# Substitutions in a minibinder against Tenebrio molitor odorant-binding protein 16

This site on odorant-binding protein 16 from Tenebrio molitor poses a mixed chemical problem. Its helices and loops present hydrophobic side chains, charges of both signs and exposed backbone, so a binder has to bury greasy surface without stranding polar groups. All structures and binding effects here come from computation rather than measurement.

Target sequence: MRHLVLIVATVIASTQAVLTDKQIQQLQKHTKVCRAETGVSLELIAKARNGDFADDLKLKEHFLCVGKRFGLATESGQIDLHVLRNRVRKATASEEETDNIVSKCVVKKDTPRETFFELSKCIHVNLPDFAPGD

Starting binder: SEEERRKRREARRLLREYKENPPEDPREVLRIFRAVVQLLKDDDFLTPEERRVRRAYREVMQYLFHLAPDGGDDSDEADARLAAAALAAALAA

The starting binder, 93 residues long, is the initial running best. It meets the target mainly through helices 2 and 3, with help from helix 4. Substitutions always refer to the binder.

## Trial 1: Arg27Tyr + Tyr63Gly + Asp79Glu

Introduced into the binder, Arg27Tyr + Tyr63Gly + Asp79Glu gives a predicted affinity that is severely compromised. Binder Arg27, in helix 2, hydrogen-bonds to the backbone of target Thr92, while binder Asp79, in helix 4, pairs with target Lys90. Glycine may also destabilize helix 3, but the variant has no reliable placement to help assign blame.

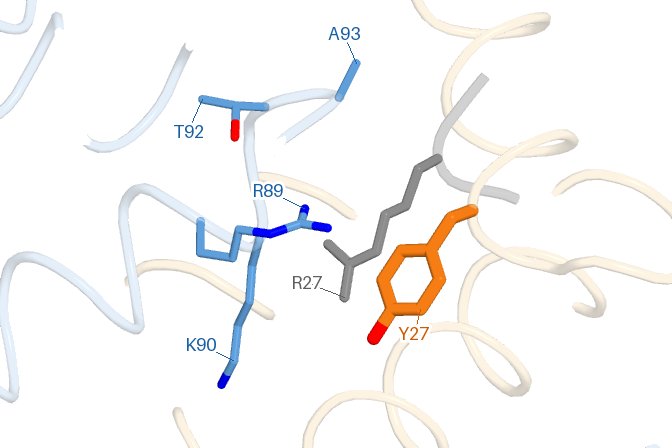
Arg27Tyr near target Arg89, Lys90, Thr92 and Ala93, with the old side chain gray, the new one orange and target residues blue. These views use one predicted model apiece and draw its polar contacts as dashes; only those that persist from model to model count as bonds in the text.

## Trial 2: Arg27Pro + Arg55Phe

Once Arg27Pro + Arg55Phe is introduced, the binder is predicted to become a much weaker binder. Proline gives up the arginine's contacts and probably disturbs helix 2. Binder Phe55, in helix 3, only grazes target Val11, and backbone hydrogen bonds to target Val125 and Phe130 disappear.

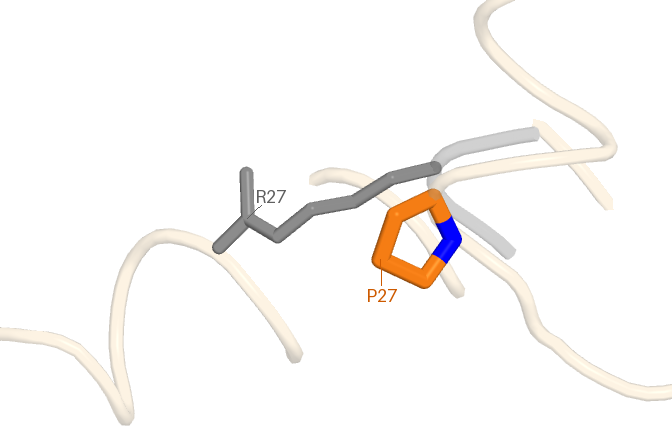
Arg27Pro, with the old binder laid onto the new pose and no target residue close enough to draw.

## Trial 3: Arg31Met + Glu59Pro

Arg31Met + Glu59Pro is predicted to be strongly unfavorable for binding. Binder Arg31 rests on target Ala93, and binder Glu59 on target Ala17 and Leu19. Methionine makes no lasting contact, proline only brushes target Leu19, and the binder shifts. Proline inside helix 3 is a plausible cause.

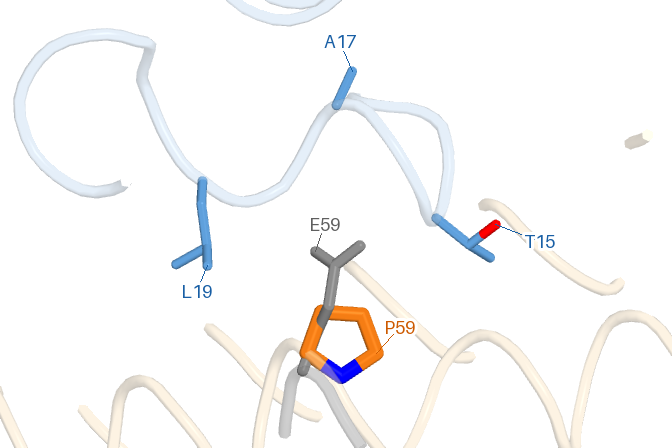
Glu59Pro beside target Thr15, Ala17 and Leu19.

## Trial 4: Val60Met + Leu64Glu + Phe65Gln

As a result of Val60Met + Leu64Glu + Phe65Gln, much of the predicted affinity is lost. Binder Phe65 sits in a largely hydrophobic pocket including target Leu72, Val88, Ile123, Leu127 and Phe130, and binder Leu64 leans on target Lys90. Making both helix 3 positions polar probably sacrifices that burial, although no dependable complex emerges.

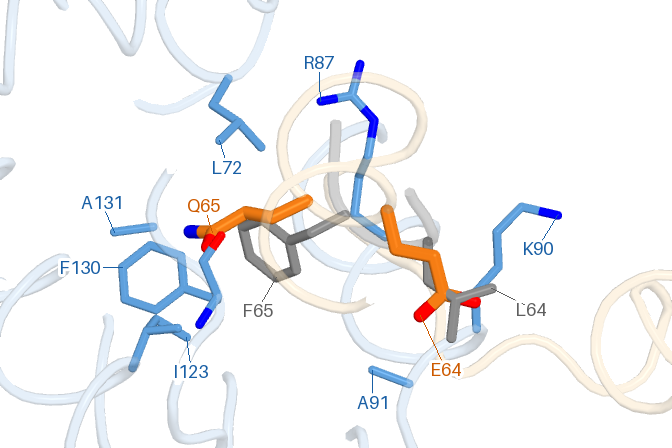
Phe65Gln and Leu64Glu laid onto the earlier pose, near target Leu72, Arg87, Lys90, Ile123 and Phe130.

## Trial 5: Tyr63Glu + Ser75Leu

The Tyr63Glu + Ser75Leu variant is assessed here, and its predicted binding is far weaker than that of the running best. Binder Tyr63 only skims target Leu19 and Gln23, and binder Ser75, in helix 4, skims target Lys90. Such light contacts do not explain why the variant cannot be docked convincingly.

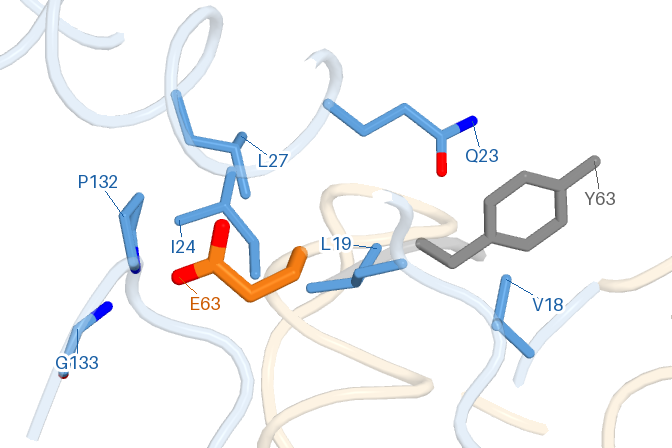
Tyr63Glu laid onto the earlier pose, near target Leu19, Gln23 and Leu27.

## Trial 6: Glu59Ser + Leu64Ile

Introduced into the binder, Glu59Ser + Leu64Ile gives a badly compromised computed affinity. Serine shortens the side chain facing target Ala17 and Leu19, while isoleucine reshapes the one against target Lys90. With no trustworthy pose, this trial cannot separate the effects.

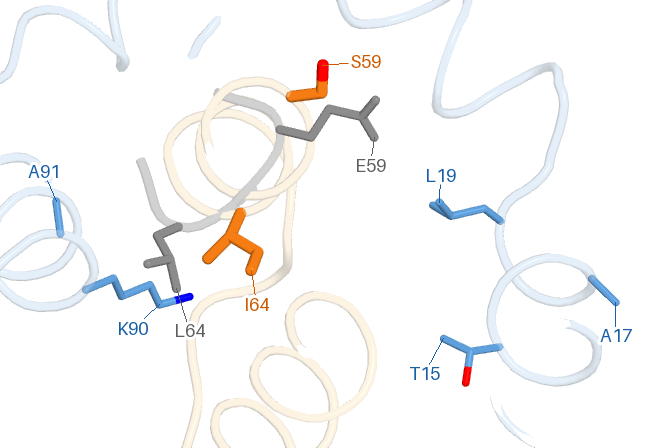
Glu59Ser and Leu64Ile near target Ala17, Leu19, Lys90 and Ala91.

## Trial 7: Gln38Leu + His66Tyr

Once Gln38Leu + His66Tyr is introduced, the design becomes a tighter binder in the model. Binder Leu38, in helix 2, stays against target Pro128 but gives up glutamine's hydrogen bonds to the backbone of target Val125 and Asn126. Binder Tyr66 keeps histidine's contacts with target Leu27, Phe70 and Pro132, and its hydrogen bond to the backbone of target Phe130.

Elsewhere, binder Arg34 switches its backbone partner from target Ala91 to Asn126, and binder Asp76 gains a salt bridge with target Arg89. Better hydrophobic coverage may contribute, but neither substitution is isolated. Both are carried forward in the new running best.

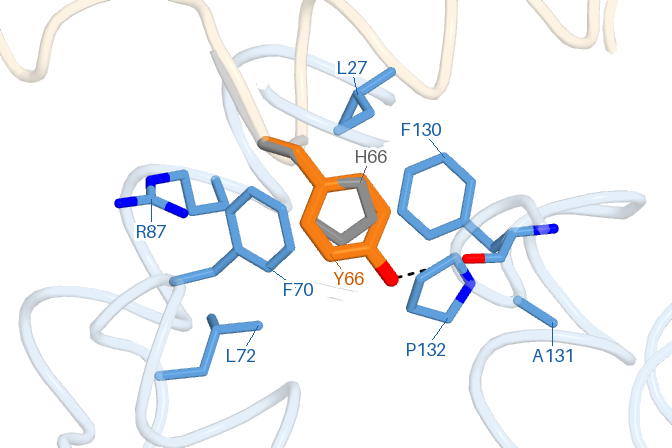
His66Tyr among target Leu27, Phe70, Phe130 and Pro132.

## Trial 8: Ala56Ser + Met61Ile + Tyr66Arg

Ala56Ser + Met61Ile + Tyr66Arg is computed to be highly unfavorable for binding. Arginine brings a charge to the hydrophobic patch around target Leu27 and Phe70, and branched isoleucine replaces the flexible methionine on target Ala91. Either could hurt, though the variant's position is too uncertain to tell.

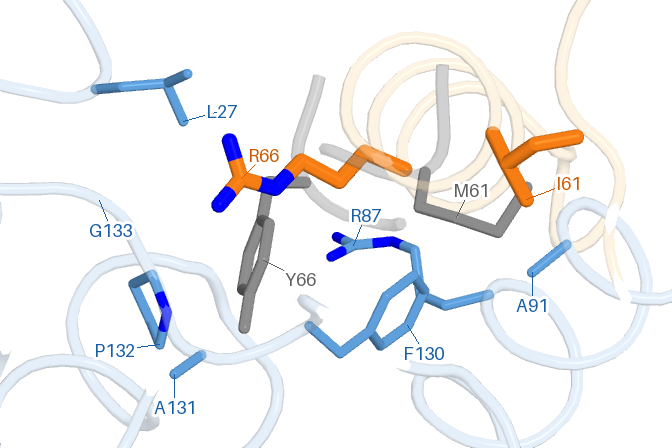
Tyr66Arg and Met61Ile laid onto the earlier pose, near target Leu27, Ala91, Phe130 and Pro132.

## Trial 9: Leu30Phe + Arg58Trp

As a result of Leu30Phe + Arg58Trp, predicted affinity toward the target is lost. Binder Phe30, in helix 2, packs against target Ala91, Thr92 and Ala93. Binder Trp58, in helix 3, removes a positive charge near target Arg49 and reaches target Leu19 and Gly133. However, binder Arg34 loses its hydrogen bond to target Asn126 and its packing on target Glu97, so the added bulk may displace useful contacts.

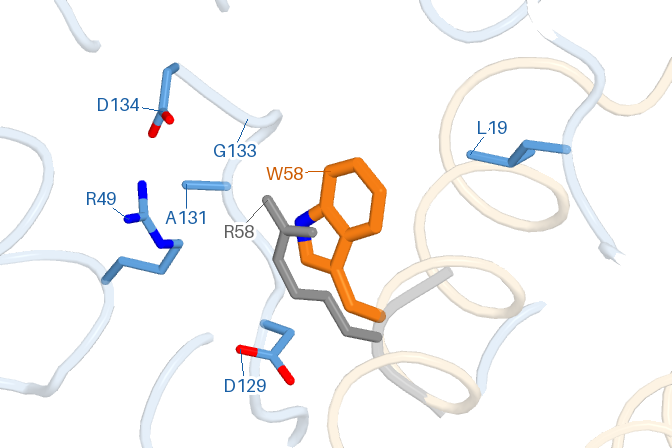
Arg58Trp near target Leu19, Arg49, Asp129 and Gly133.

## Trial 10: Leu30Met + Arg58Leu + Tyr66Phe

For the Leu30Met + Arg58Leu + Tyr66Phe variant, modelled binding is much weaker than that of the running best. Binder Met30 reaches target Ala93, but binder Leu58 lets go of target Asp129. Binder Phe66 still meets target Leu27 and Phe70 while losing target Pro132 and the hydrogen bond to target Phe130. The missing hydroxyl may matter, though it is not the only change.

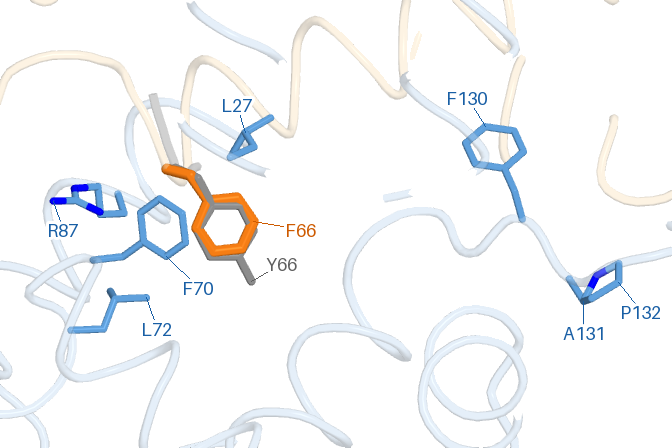
Tyr66Phe among target Leu27, Phe70, Phe130 and Pro132.

## Trial 11: Glu59Leu + Tyr66Val

Introduced into the binder, Glu59Leu + Tyr66Val gives a predicted affinity that is heavily compromised. In the running best, binder Glu59 hydrogen-bonds to the backbone of target Val18 and Leu19, which a leucine side chain cannot do. Valine, like phenylalanine, loses the contacts with target Phe130 and Pro132. Both losses plausibly contribute.

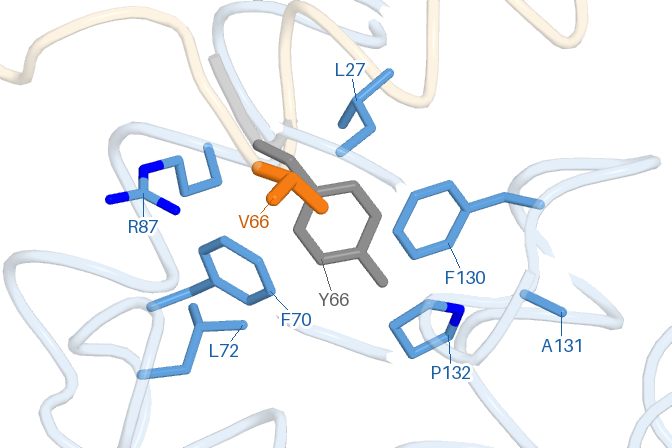
Tyr66Val among target Leu27, Phe70, Phe130 and Pro132.

## Trial 12: Glu59Tyr + Ser75Asn

Once Glu59Tyr + Ser75Asn is introduced, the binder is expected to become far weaker. Tyrosine lies against target Thr20 and Ile24, abandoning glutamate's backbone hydrogen bonds. Asparagine drops the hydrogen bond that binder Ser75 now makes to target Lys90. The new packing apparently does not repay these polar losses.

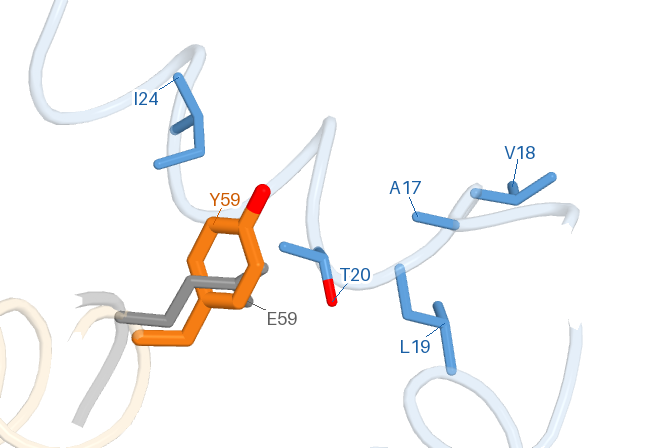
Glu59Tyr near target Val18, Leu19, Thr20 and Ile24.

## Trial 13: Lys41His + Arg58Asp + Leu64Ile

Lys41His + Arg58Asp + Leu64Ile is predicted to be favorable for binding. Binder Asp58 turns the like-charge encounter with target Arg49 into a salt bridge and still touches target Asp129. Binder His41, in a loop, packs on target Pro128, whereas lysine only grazed target Val125. Binder Ile64 keeps leucine's contacts with target Lys90 and Ala91.

The charge reversal is an attractive explanation, but it is not tested alone. Isoleucine is evidently tolerated here, which shifts suspicion in trial 6 toward Glu59Ser. All three substitutions join the running best.

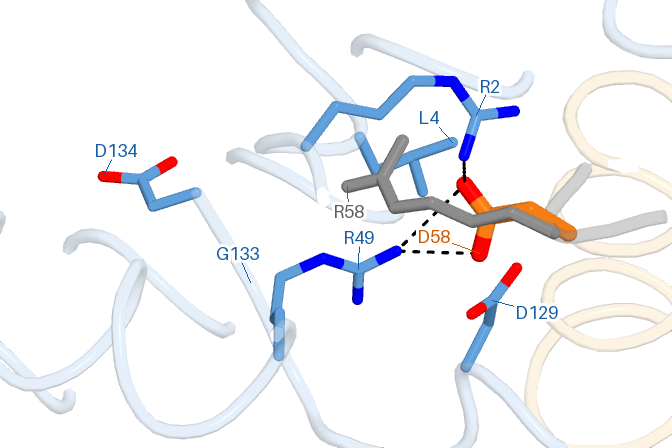
Arg58Asp near target Arg49, Asp129, Gly133 and Asp134.

## Trial 14: Leu38Tyr + Asp70Phe

As a result of Leu38Tyr + Asp70Phe, computed affinity is largely lost. Phenylalanine removes the salt bridge between the binder's loop residue Asp70 and target Arg87, and tyrosine may crowd target Asn126 and Pro128. No credible pose is available to distinguish these explanations.

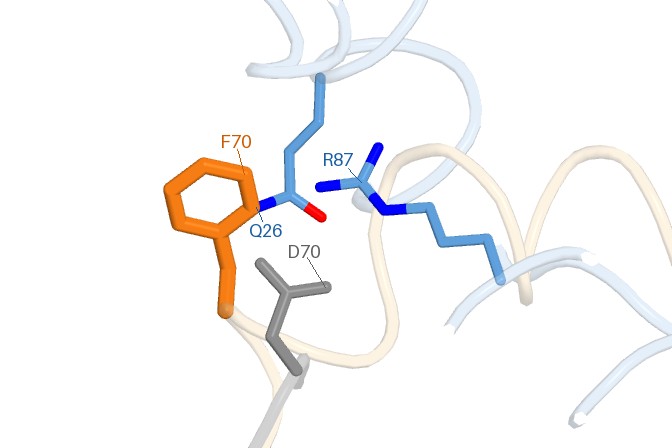
Asp70Phe laid onto the earlier pose, near target Gln26 and Arg87.

## Trial 15: Ala56Leu + Phe65Leu

Assessed next is Ala56Leu + Phe65Leu, whose predicted binding is far weaker than that of the running best. Binder Ala56 only skirts target Val18, while binder Phe65 occupies the hydrophobic pocket. The variant finds no reliable binding mode, perhaps because leucine underfills the pocket or adds unwanted bulk at position 56.

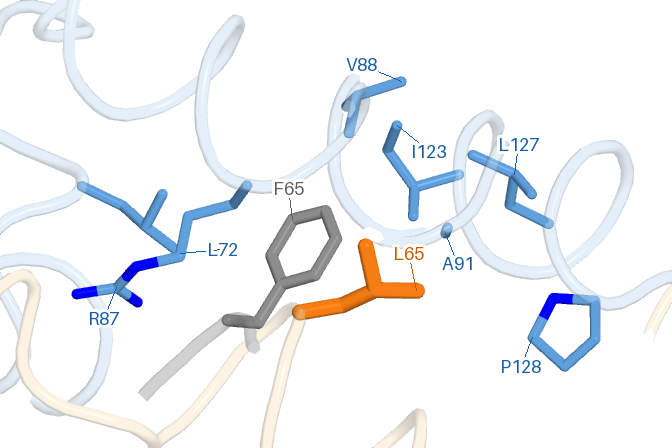
Phe65Leu among target Leu72, Val88, Ile123 and Leu127.

## Trial 16: Arg27His + Tyr63Glu + Leu67Ile

Introduced into the binder, Arg27His + Tyr63Glu + Leu67Ile gives a sharply compromised modelled affinity. Binder Arg27 now rests on target Ala93, binder Tyr63 on target Leu19 and Gln23, and binder Leu67 on target Gln23, Gln26 and Leu27. As in trial 5, a variant carrying Tyr63Glu cannot be placed with confidence, hinting that the ring matters.

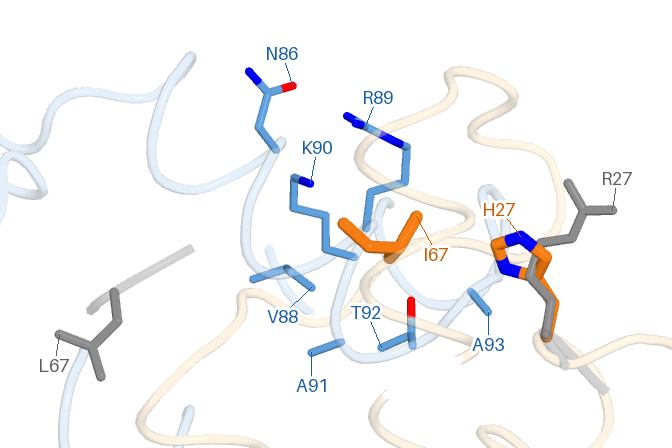
Leu67Ile and Arg27His laid onto the earlier pose, with target Arg89, Lys90, Thr92 and Ala93 drawn.

## Trial 17: Leu30Asp + Phe65Glu

Once Leu30Asp + Phe65Glu is introduced, the design is predicted to become a much weaker binder, with no settled pose. Binder Leu30 only brushes target Lys90, Ala91 and Ala93. The likelier problem is position 65, where glutamate would trade aromatic packing for a costly buried charge.

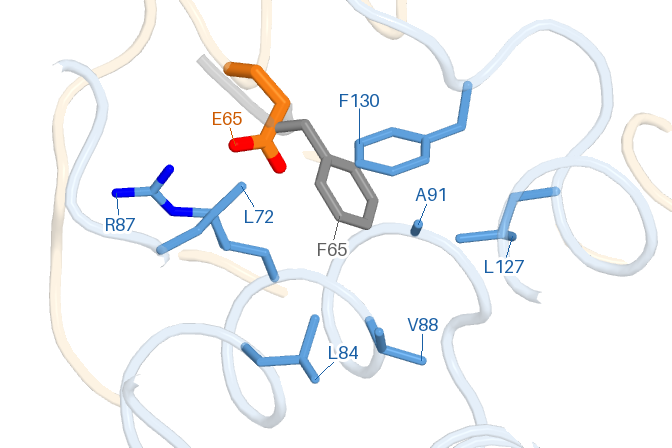
Phe65Glu laid onto the earlier pose, among target Leu72, Leu84, Val88, Leu127 and Phe130.

## What this target wants from a binder

The best design overall is that of trial 13, carrying Gln38Leu + Lys41His + Arg58Asp + Leu64Ile + His66Tyr. Its interface is modelled with confidence, and it is predicted to bind better than the start.

Final binder: SEEERRKRREARRLLREYKENPPEDPREVLRIFRAVVLLLHDDDFLTPEERRVRRAYDEVMQYIFYLAPDGGDDSDEADARLAAAALAAALAA

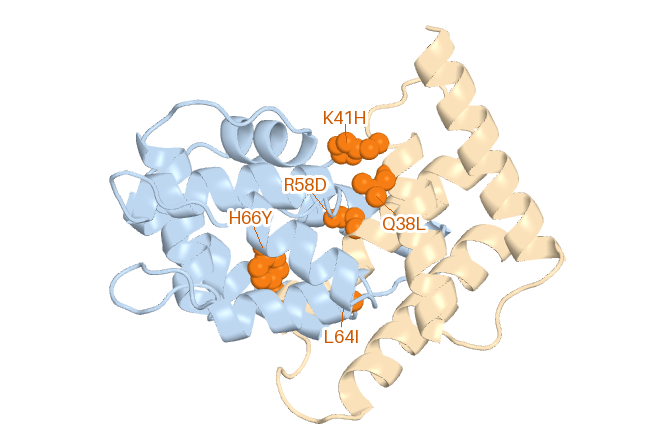
The final complex, with the target pale blue, the binder pale orange and side chains that differ from the start as orange spheres.

Every trial combines substitutions, so preferences at single positions remain inferences. The predictions favor a hydrophobic center on binder helix 3: phenylalanine at 65 for the pocket around target Leu72, Val88, Leu127 and Phe130, supported by methionine at 61, leucine or isoleucine at 64, and tyrosine at 63. At 66 they favor a ring with a polar group, such as tyrosine, although its hydrogen bond to target Phe130 is absent from the final model. Binder Val37, Leu38 and His41 cover target Pro128.

Around that center, the predictions favor matched polar partners. Binder Asp58 meets target Arg49, binder Asp70 meets target Arg87, and binder Asp76 and Asp79 meet target Lys90. Binder Arg34 pairs with target Glu97, while binder Glu59 holds the backbone of target Val18 and Leu19.

The predictions argue against proline or glycine in the contact helices, smaller or charged residues at 65 and 66, replacing binder Arg27 or Glu59, and trading established hydrogen bonds or salt bridges for bulk.